User: The target is an ATP-dependent zinc protease from Moritella, possibly just one domain of it.

Target sequence: MKNTNILQTPKIAIASVLSLVFLNGCAMTQNKANTAIVIQQQAQIETILQQQQQILTTLQSQPDKFSEQDKAIKKLTAQLDDLSTTTQVKKAAPIMVPVIAKTNNDYTNKVLLGQEEWVWFDELQTNFKSRVDTGATTSSLNATEIVKFERDGKDWVKFNLSHKDGSAVFPMEAPVVRTIKIRQTNATDALRRYVVNLPIELGDINTETEFTLADRSRMIFPILLGRTFLKDIAIVDVAQEYTQPKKQATANKKQPTSAKKGAN

Starting minibinder sequence: DDPVISEAAEEQREMRQFLEDLLRRLPGLSPEEKRRRAKEYGESLVAFREAFKGENQAENAELLAIMQAILARVQ

The predicted pose of the binder on its target:
């Protein structure tokens, strides 16, 4: 079923027929002038009614809002199923290009990042896919089962960090740096998200940065890196992906207590 | 109302950036990569729409339109 739903012709006739009336005489009586005014008013009224009818027809031709969205989602789902099974595509190894190695200025000290990068969590000895997002102020990570608790008189939070597919779940604990308020559609009260500081590695970047704990399970990237991480550290090339090497686990590091694997 | 951003609006902005970025990158991808990413991003959009039904309807229609433009280029 091929239909370009871009076809809209709101070319309401801008050609008013009022210009077709020619005055034939040099003298107009008061009765002729009053008649011309009434005729013009009737034409204007008819034009308004015609426009109102077009508006009503357009509104009546729109399907129920819920039904239209449901059809669009079902169509999309079917299209995605037709794309067949995903074939694993091996990416070429990252190509290290000498980018900036001349003068000591801000551009020579900044790391070039693509819009997607691997982020290493040393405590977990693993990488997570990240989106580098210059449109976001702060960074966030996919956290579930978030539980606040107290340790030594300070607020702490337990949470699970997981990949998009849920294949592995990594329990974490961190001190709460602060909370932020968010509004959910179904909640009468504002909800709070915790902010934590976590050490991360991304290529040669090794730093602690703030993460808002959010449920990102429906997003493609479990990690979002925002401007507070990027400023003074990185330049983003929107045409690149995975410009930094993916770190490998080392044999000599102590492993954290076992991570739970996702169960089906 | 407060300066607090709604959860739906926050995710909608991220989703829009994902889709627009993929649309921009499509010409440089192999046909197999086009299909793989279109499927991955499309499934994410479906999950977003299910989670936030009834919110930001006009903006969500724009997301669907971008996704359809991606699919049209994937073959």
């Amino acid at each position: 079923m091929k239909n370009t739903n871009i076809l809209q012709t709101p070319k309401i006739a801008i050609a008013s027929v009022l210009s077709l009336v020619f005055l034939n005489g040099c003298a107009m009586t008061q009765n002729k002038a009053n008649t011309a005014i009434v005729i013009q008013q009737q034409a204007q009224i008819e034009t308004i009614l015609q426009q109102q009818q077009q508006i009503l027809t357009t509104l009546q031709s729109q399907p129920d809002k819920f039904s239209e969205q449901d059809k669009a989602i079902k169509k999309l789902t079917a299209q995605l199923d037709d794309l067949s099974t995903t074939t694993q595509v091996k990416k070429a190894a990252p190509i290290m290009v000498p980018v900036i190695a001349k003068t000591n200025n801000d551009y020579t000290n900044k790391v070039l990042l693509g819009q997607e990068e691997w982020v290493w969590f040393d405590e977990l000895q693993t990488n997570f896919k990240s989106r580098v997002d210059t449109g976001a102020t702060t960074s966030s990570l996919n956290a579930t089962e978030i539980v606040k608790f107290e340790r030594d008189g300070k607020d702490w939070v337990k949470f699970n960090l997981s990949h998009k597919d849920g294949s592995a779940v990594f329990p974490m604990e961190a001190p709460v740096v602060r909370t932020i308020k968010i509004r959910q559609t179904n909640a009468t009260d504002a909800l709070r998200r915790y902010v934590v500081n976590l050490p991360i590695e991304l290529g040669d970047i090794n730093t602690e940065t703030e993460f808002t704990l959010a449920d990102r399970s429906r997003m493609i990237f479990p990690i979002l890196l925002g401007r507070t991480f990027l400023k003074d550290i990185a330049i983003v090339d929107v045409a690149q992906e995975y410009t930094q090497p993916k770190k490998q686990a080392t044999a000599n590091k102590k492993q954290p207590t076992s991570a739970k694997k996702g169960a089906n | 109302d407060d300066p607090v951003i709604s959860e739906a609006a926050e995710e909608q902005r991220e989703m829009r950036q994902f889709l627009e970025d993929l649309l921009r990158r499509l010409p440089g991808l192999s046909p197999e990569e086009k299909r793989r990413r279109a499927k991955e991003y499309g499934e994410s959009l479906v999950a977003f729409r299910e989670a936030f039904k009834g919110e930001n309807q006009a903006e969500n229609a724009e997301l669907l339109a971008i996704m359809q433009a991606i699919l049209a280029r994937v073959q």

Advisor: All the structures and binding outcomes here come from computation, not measurement.

User: The first step combines D21N, A47W and K53I in the binder. Would I regret ordering that, binding-wise?

Advisor: Probably; predicted binding gets worse. D21, on the binder's first helix, forms a salt bridge with target R131, while neutral N21 only grazes it. W47, on the second helix, keeps alanine's contact with target R218 and adds S217, and I53, in a loop, gains little. The lost charge pair is a plausible cause, but the three edits can't be separated. The starting design remains the parent.

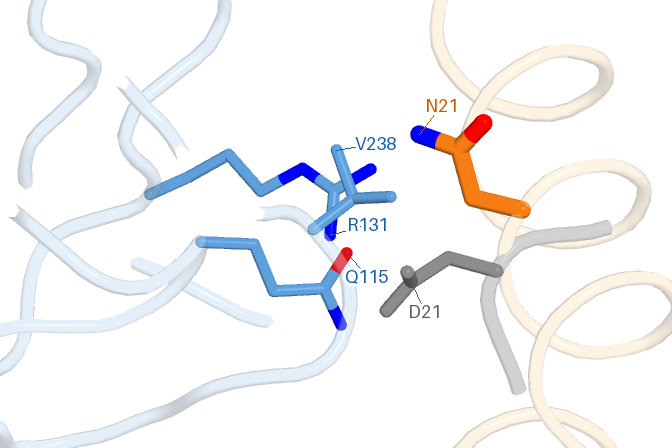
D21N near target Q115, R131 and V238, with the old side chain gray, the new one orange and target residues blue. The close-ups each come from a single predicted structure, whose polar contacts are dashed; only those that persist from model to model count as bonds in the text.

User: Does an E50D variant bind better or worse than the parent?

Advisor: Neither; it's predicted to be about the same. E50, on the second helix, just brushes target I73, and the shorter aspartate has no lasting contact. A few contacts appear elsewhere, including a hydrogen bond from binder S6 to target R183, without a clear benefit. The edit isn't kept.

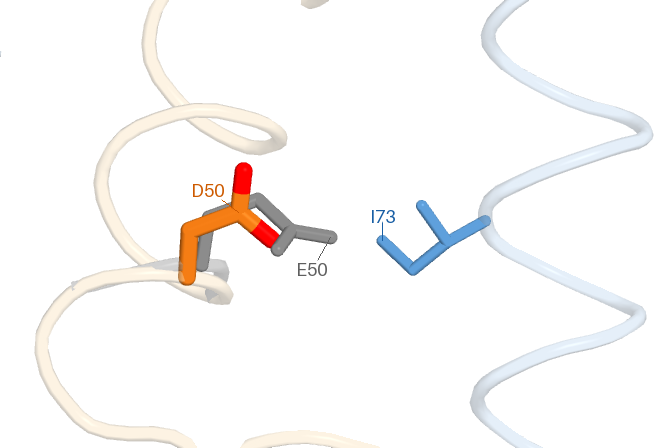
E50D beside target I73.

User: Does F48M favour binding or disfavour it?

Advisor: It favours it in the prediction, and this becomes the parent. The local contacts don't explain why, since both residues at this second-helix position only skim target R218. Flexible methionine may let the helix settle differently, which would fit a new salt bridge between binder K53 and target D70.

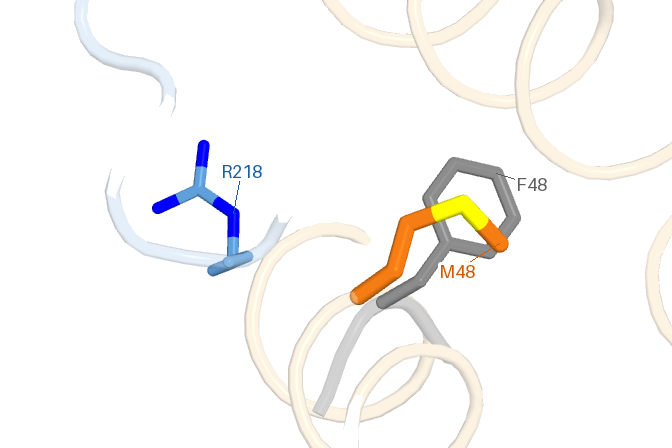
F48M beside target R218.

User: Would I regret ordering R49L with Q57E?

Advisor: Not really; expected binding is about unchanged. R49, on the second helix, lies against target Q69 and I73 and pairs with D70, whereas leucine keeps only I73. On the third helix, E57 preserves the backbone hydrogen bond to target Q69 but loses glutamine's contact with F66. New packing of binder L45 on target L76 may offset some losses. Neither edit is carried forward.

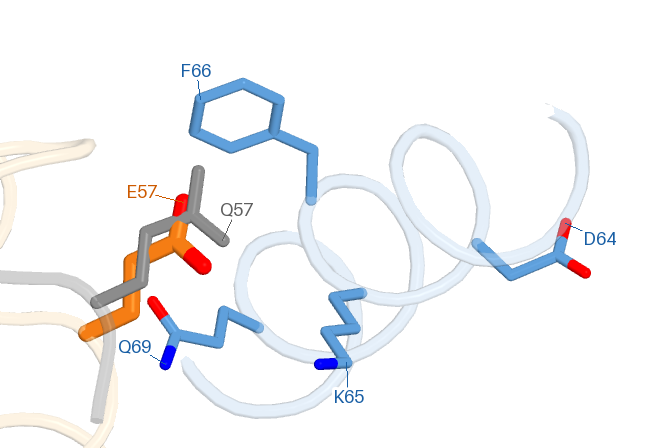
Q57E with target D64, K65, F66 and Q69.

User: I'm considering E11Q, Q17G and K34R together. Better or worse than the parent?

Advisor: Better; modelled binding improves, and all three enter the parent. On the first helix, E11 has a salt bridge with target R218. Q11 hydrogen-bonds to that arginine instead, stays against M219 and adds a hydrogen bond to the backbone of D215. An amide can donate as well as accept hydrogen bonds, which may suit this loop. G17 gives up glutamine's hydrogen bond to target D133, and position 34 has no stable target contact either way. No single edit can take the credit.

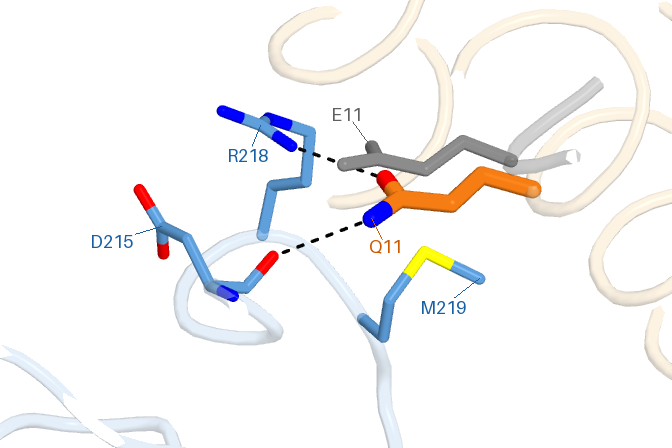
E11Q with target D215, R218 and M219.

User: Is L71S favourable or unfavourable for binding?

Advisor: Neither, the prediction suggests. L71, on the third helix, rests against target Q79. With the small, polar serine, the binder shifts and position 71 only grazes target Q52 and L56. Binder V46 loses target L76, while binder D2 and R37 gain salt bridges with target R192 and E116, so the changes may cancel. The parent keeps leucine.

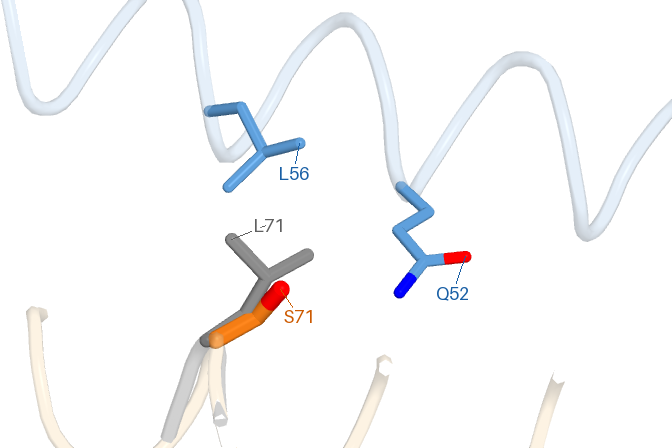
L71S near target Q52 and L56, with the old binder overlaid on the new pose.

User: Is N60L an order I'd regret?

Advisor: Not really; computed binding stays about level. Leucine turns a glancing contact between the third helix and target Q69 into proper packing. That partner is polar, so a hydrophobic side chain may have little to gain from it. N60 stays.

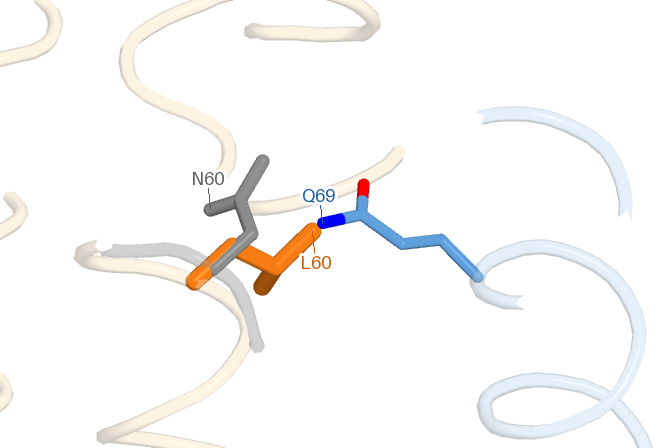
N60L beside target Q69.

User: Would an I5E variant bind better or worse than the parent?

Advisor: Worse; predicted binding drops. I5, in the binder's N-terminal loop, lies against target I182 and makes backbone-to-backbone hydrogen bonds with K181 and R183, much like an added strand. Glutamate loses these, and binder S6 and E7 also lose their hydrogen bonds to R183. Isoleucine is hydrophobic and favours an extended backbone, so it probably holds this stretch in place. Despite the basic residues nearby, glutamate forms no salt bridge. The edit is dropped.

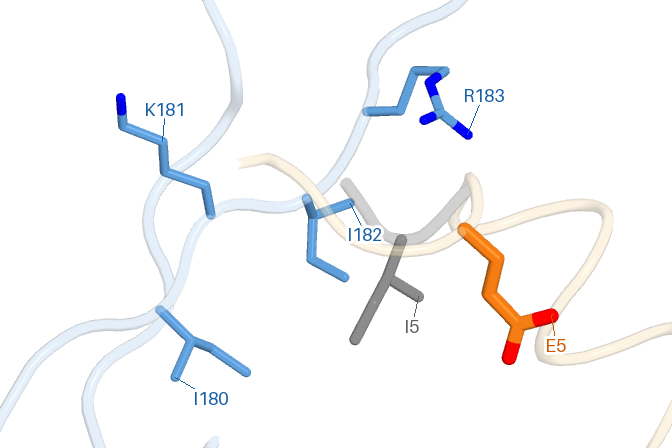
I5E with target I180, K181, I182 and R183.

User: Do G42N and E55M together favour binding or disfavour it?

Advisor: They strongly disfavour it in the model, and the binder takes a different pose. G42, on the second helix, sits just within reach of target L76 and L80, while N42 ends up against L56. E55, in a loop, packs and hydrogen-bonds with target T185, whereas M55 only brushes Q41. Asparagine may crowd a tight spot, and methionine can't replace glutamate's hydrogen bond. Either or both could be responsible, and neither is kept.

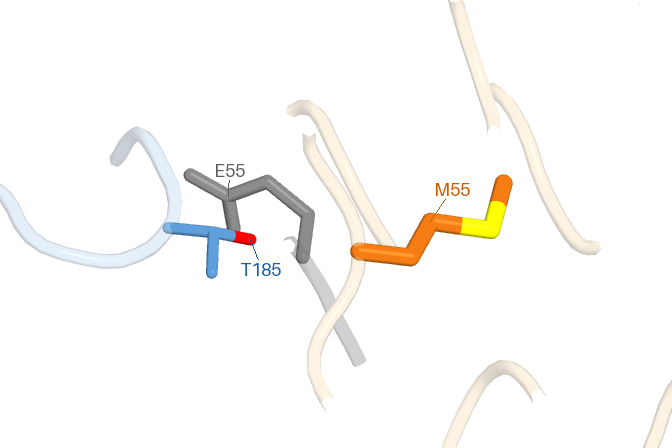
E55M and target T185, with the old binder overlaid on the new pose.

User: Binding-wise, would I regret E32G?

Advisor: Not really; the prediction hardly moves. In the parent, this second-helix glutamate only skims target Q88, so removing its side chain probably sacrifices little. Binder D2 gains contacts with target K181 and R192, with no clear benefit. The parent is unchanged.

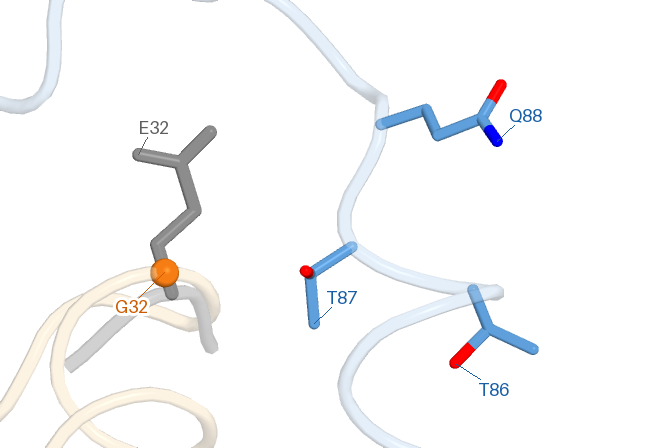
E32G near target T86, T87 and Q88.

User: I'm weighing F18Y with E20R. Does that bind better or worse than the parent?

Advisor: Better; expected binding improves, and both edits join the parent. F18, on the first helix, nestles against target R131, M219, I220 and F221. Tyrosine keeps all of that and adds a hydrogen bond to the backbone of I220, so it suits a largely hydrophobic patch with an accessible backbone group. Position 20 has no lasting target contact before or after. That makes Y18 the likelier contributor, though it isn't tested alone and R20 also changes the binder's charge.

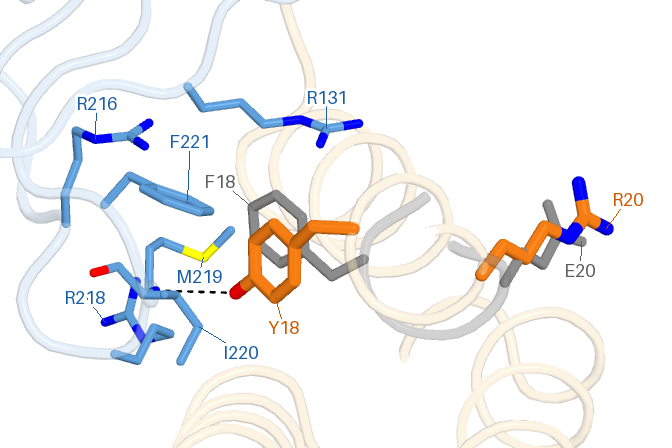
F18Y and E20R with target R131, R216, R218, M219, I220 and F221.

User: Does G17H help binding or hurt it?

Advisor: It hurts, according to the prediction, so glycine stays. G17, on the first helix, is marginally in contact with target R131. Histidine also brushes D133, but doesn't recover the hydrogen bond the original glutamine made. The ring may be awkward to fit here, though such faint contacts don't settle the reason.

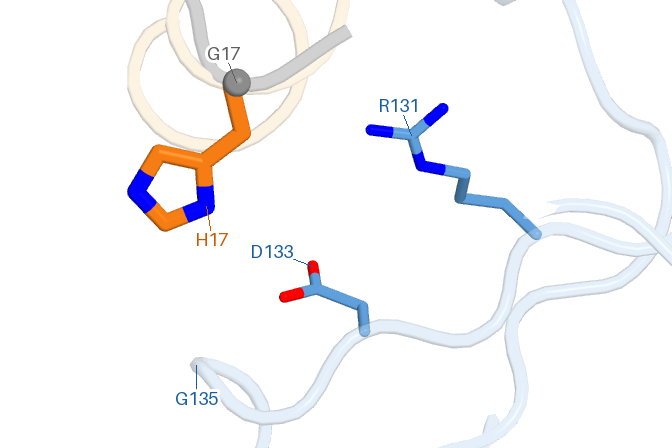
G17H near target R131, D133 and G135.

User: Would I regret ordering E14Q with Y41F?

Advisor: Probably; modelled binding weakens and the pose changes. E14, on the first helix, pairs with target R216 and rests on M219 and L224, although it is close to the like-charged D133. Glutamine removes that repulsion, but reduces the salt bridge to a hydrogen bond and loses M219. On the second helix, F41 only grazes target I220, where tyrosine packs properly. The charge, the hydroxyl or both may help seat the binder. Neither edit is retained.

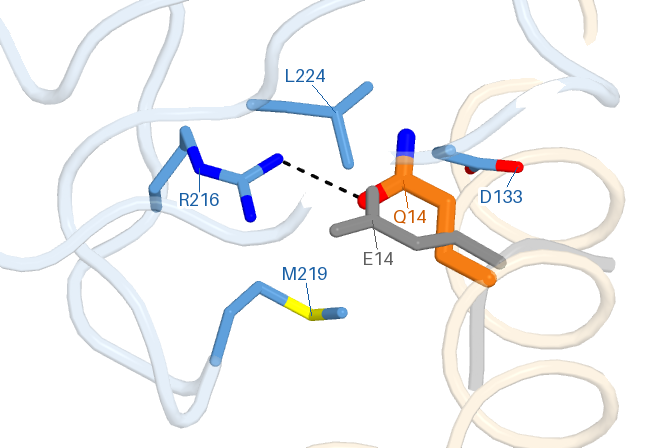
E14Q with target D133, R216, M219 and L224, the old binder overlaid on the new pose.

User: How would a Q57L variant compare with the parent, better or worse?

Advisor: Worse; computed binding falls. Q57 lies against target F66 and has a backbone hydrogen bond with Q69, while leucine holds no contact. The binder shifts, separating its Y18 from target M219 and its R35 from target L83. Since glutamate is tolerated here alongside R49L and keeps the Q69 bond, a polar residue may be what positions this end of the third helix. Q57 stays.

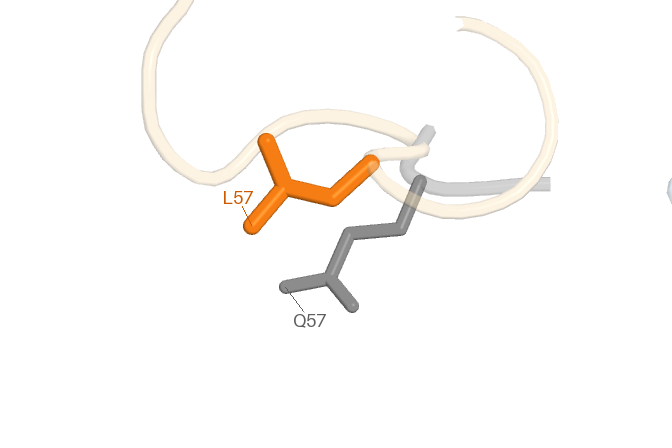
Q57L with the old binder overlaid on the new pose, and no target residue close enough to draw.

User: Does A61T favour binding or disfavour it?

Advisor: Neither, going by the prediction. A61, on the third helix, only brushes target Q69. Threonine hydrogen-bonds to it and packs against target L59, and the contacts don't explain why this brings no gain. The edit isn't kept.

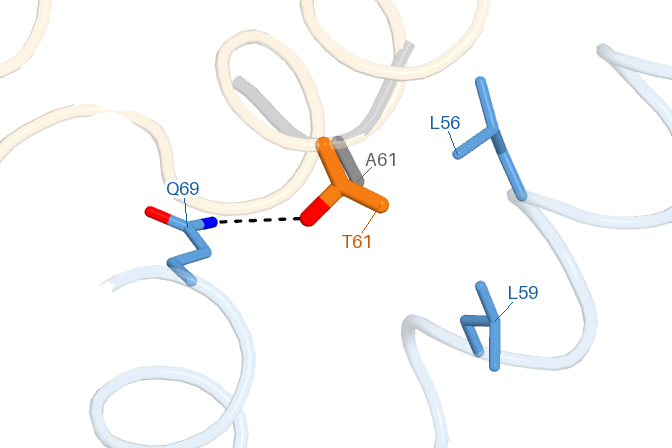
A61T with target L56, L59 and Q69, the old binder overlaid on the new pose.

User: Which design is best overall, and what does this target want from a binder?

Advisor: The best is the parent carrying E11Q, Q17G, F18Y, E20R, K34R and F48M. It is predicted to bind far better than the starting design, with a confidently modelled interface.

Its sequence: DDPVISEAAEQQREMRGYLRDLLRRLPGLSPEERRRRAKEYGESLVAMREAFKGENQAENAELLAIMQAILARVQ

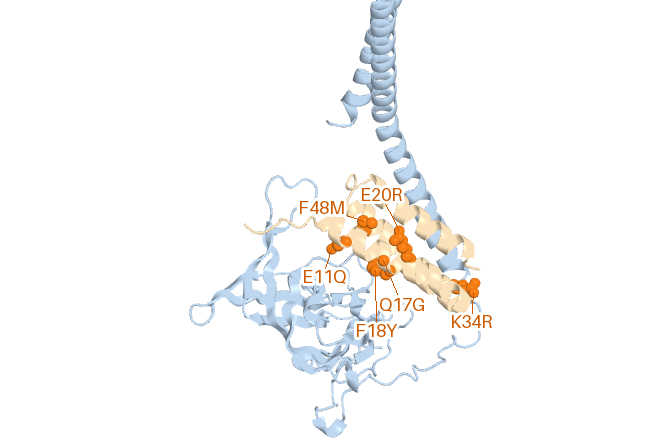
The whole final complex, with the target pale blue, the binder pale orange and side chains that differ from the start as orange spheres.

The predictions favour a binder that wraps the target loop from D215 to F221. Binder Y18 supplies an aromatic ring and a hydroxyl there, Q11 and S44 make hydrogen bonds to the target backbone, and M15 and Y41 add packing. Methionine is preferred to phenylalanine at binder position 48, beside target R218. Around this patch, the best design pairs binder E14 with target R216, binder D21 with target R131, and binder R25 with target E116 and E241, though none of these pairs is tested alone.

Two further regions support the interface. Hydrophobic binder I5 appears to hold the N-terminal backbone against target K181 to R183. Along the target's helix, binder V46, L64, M67 and L71 cover I73 and L76, with a polar residue favoured at binder position 57.

In the binder, the predictions argue against glutamate at 5, histidine at 17 and leucine at 57. They also disfavour the combinations that neutralise D21 or E14, and especially G42N with E55M. The substitutions tried at 32, 50, 60, 61 and 71 make little predicted difference, even when they add contacts.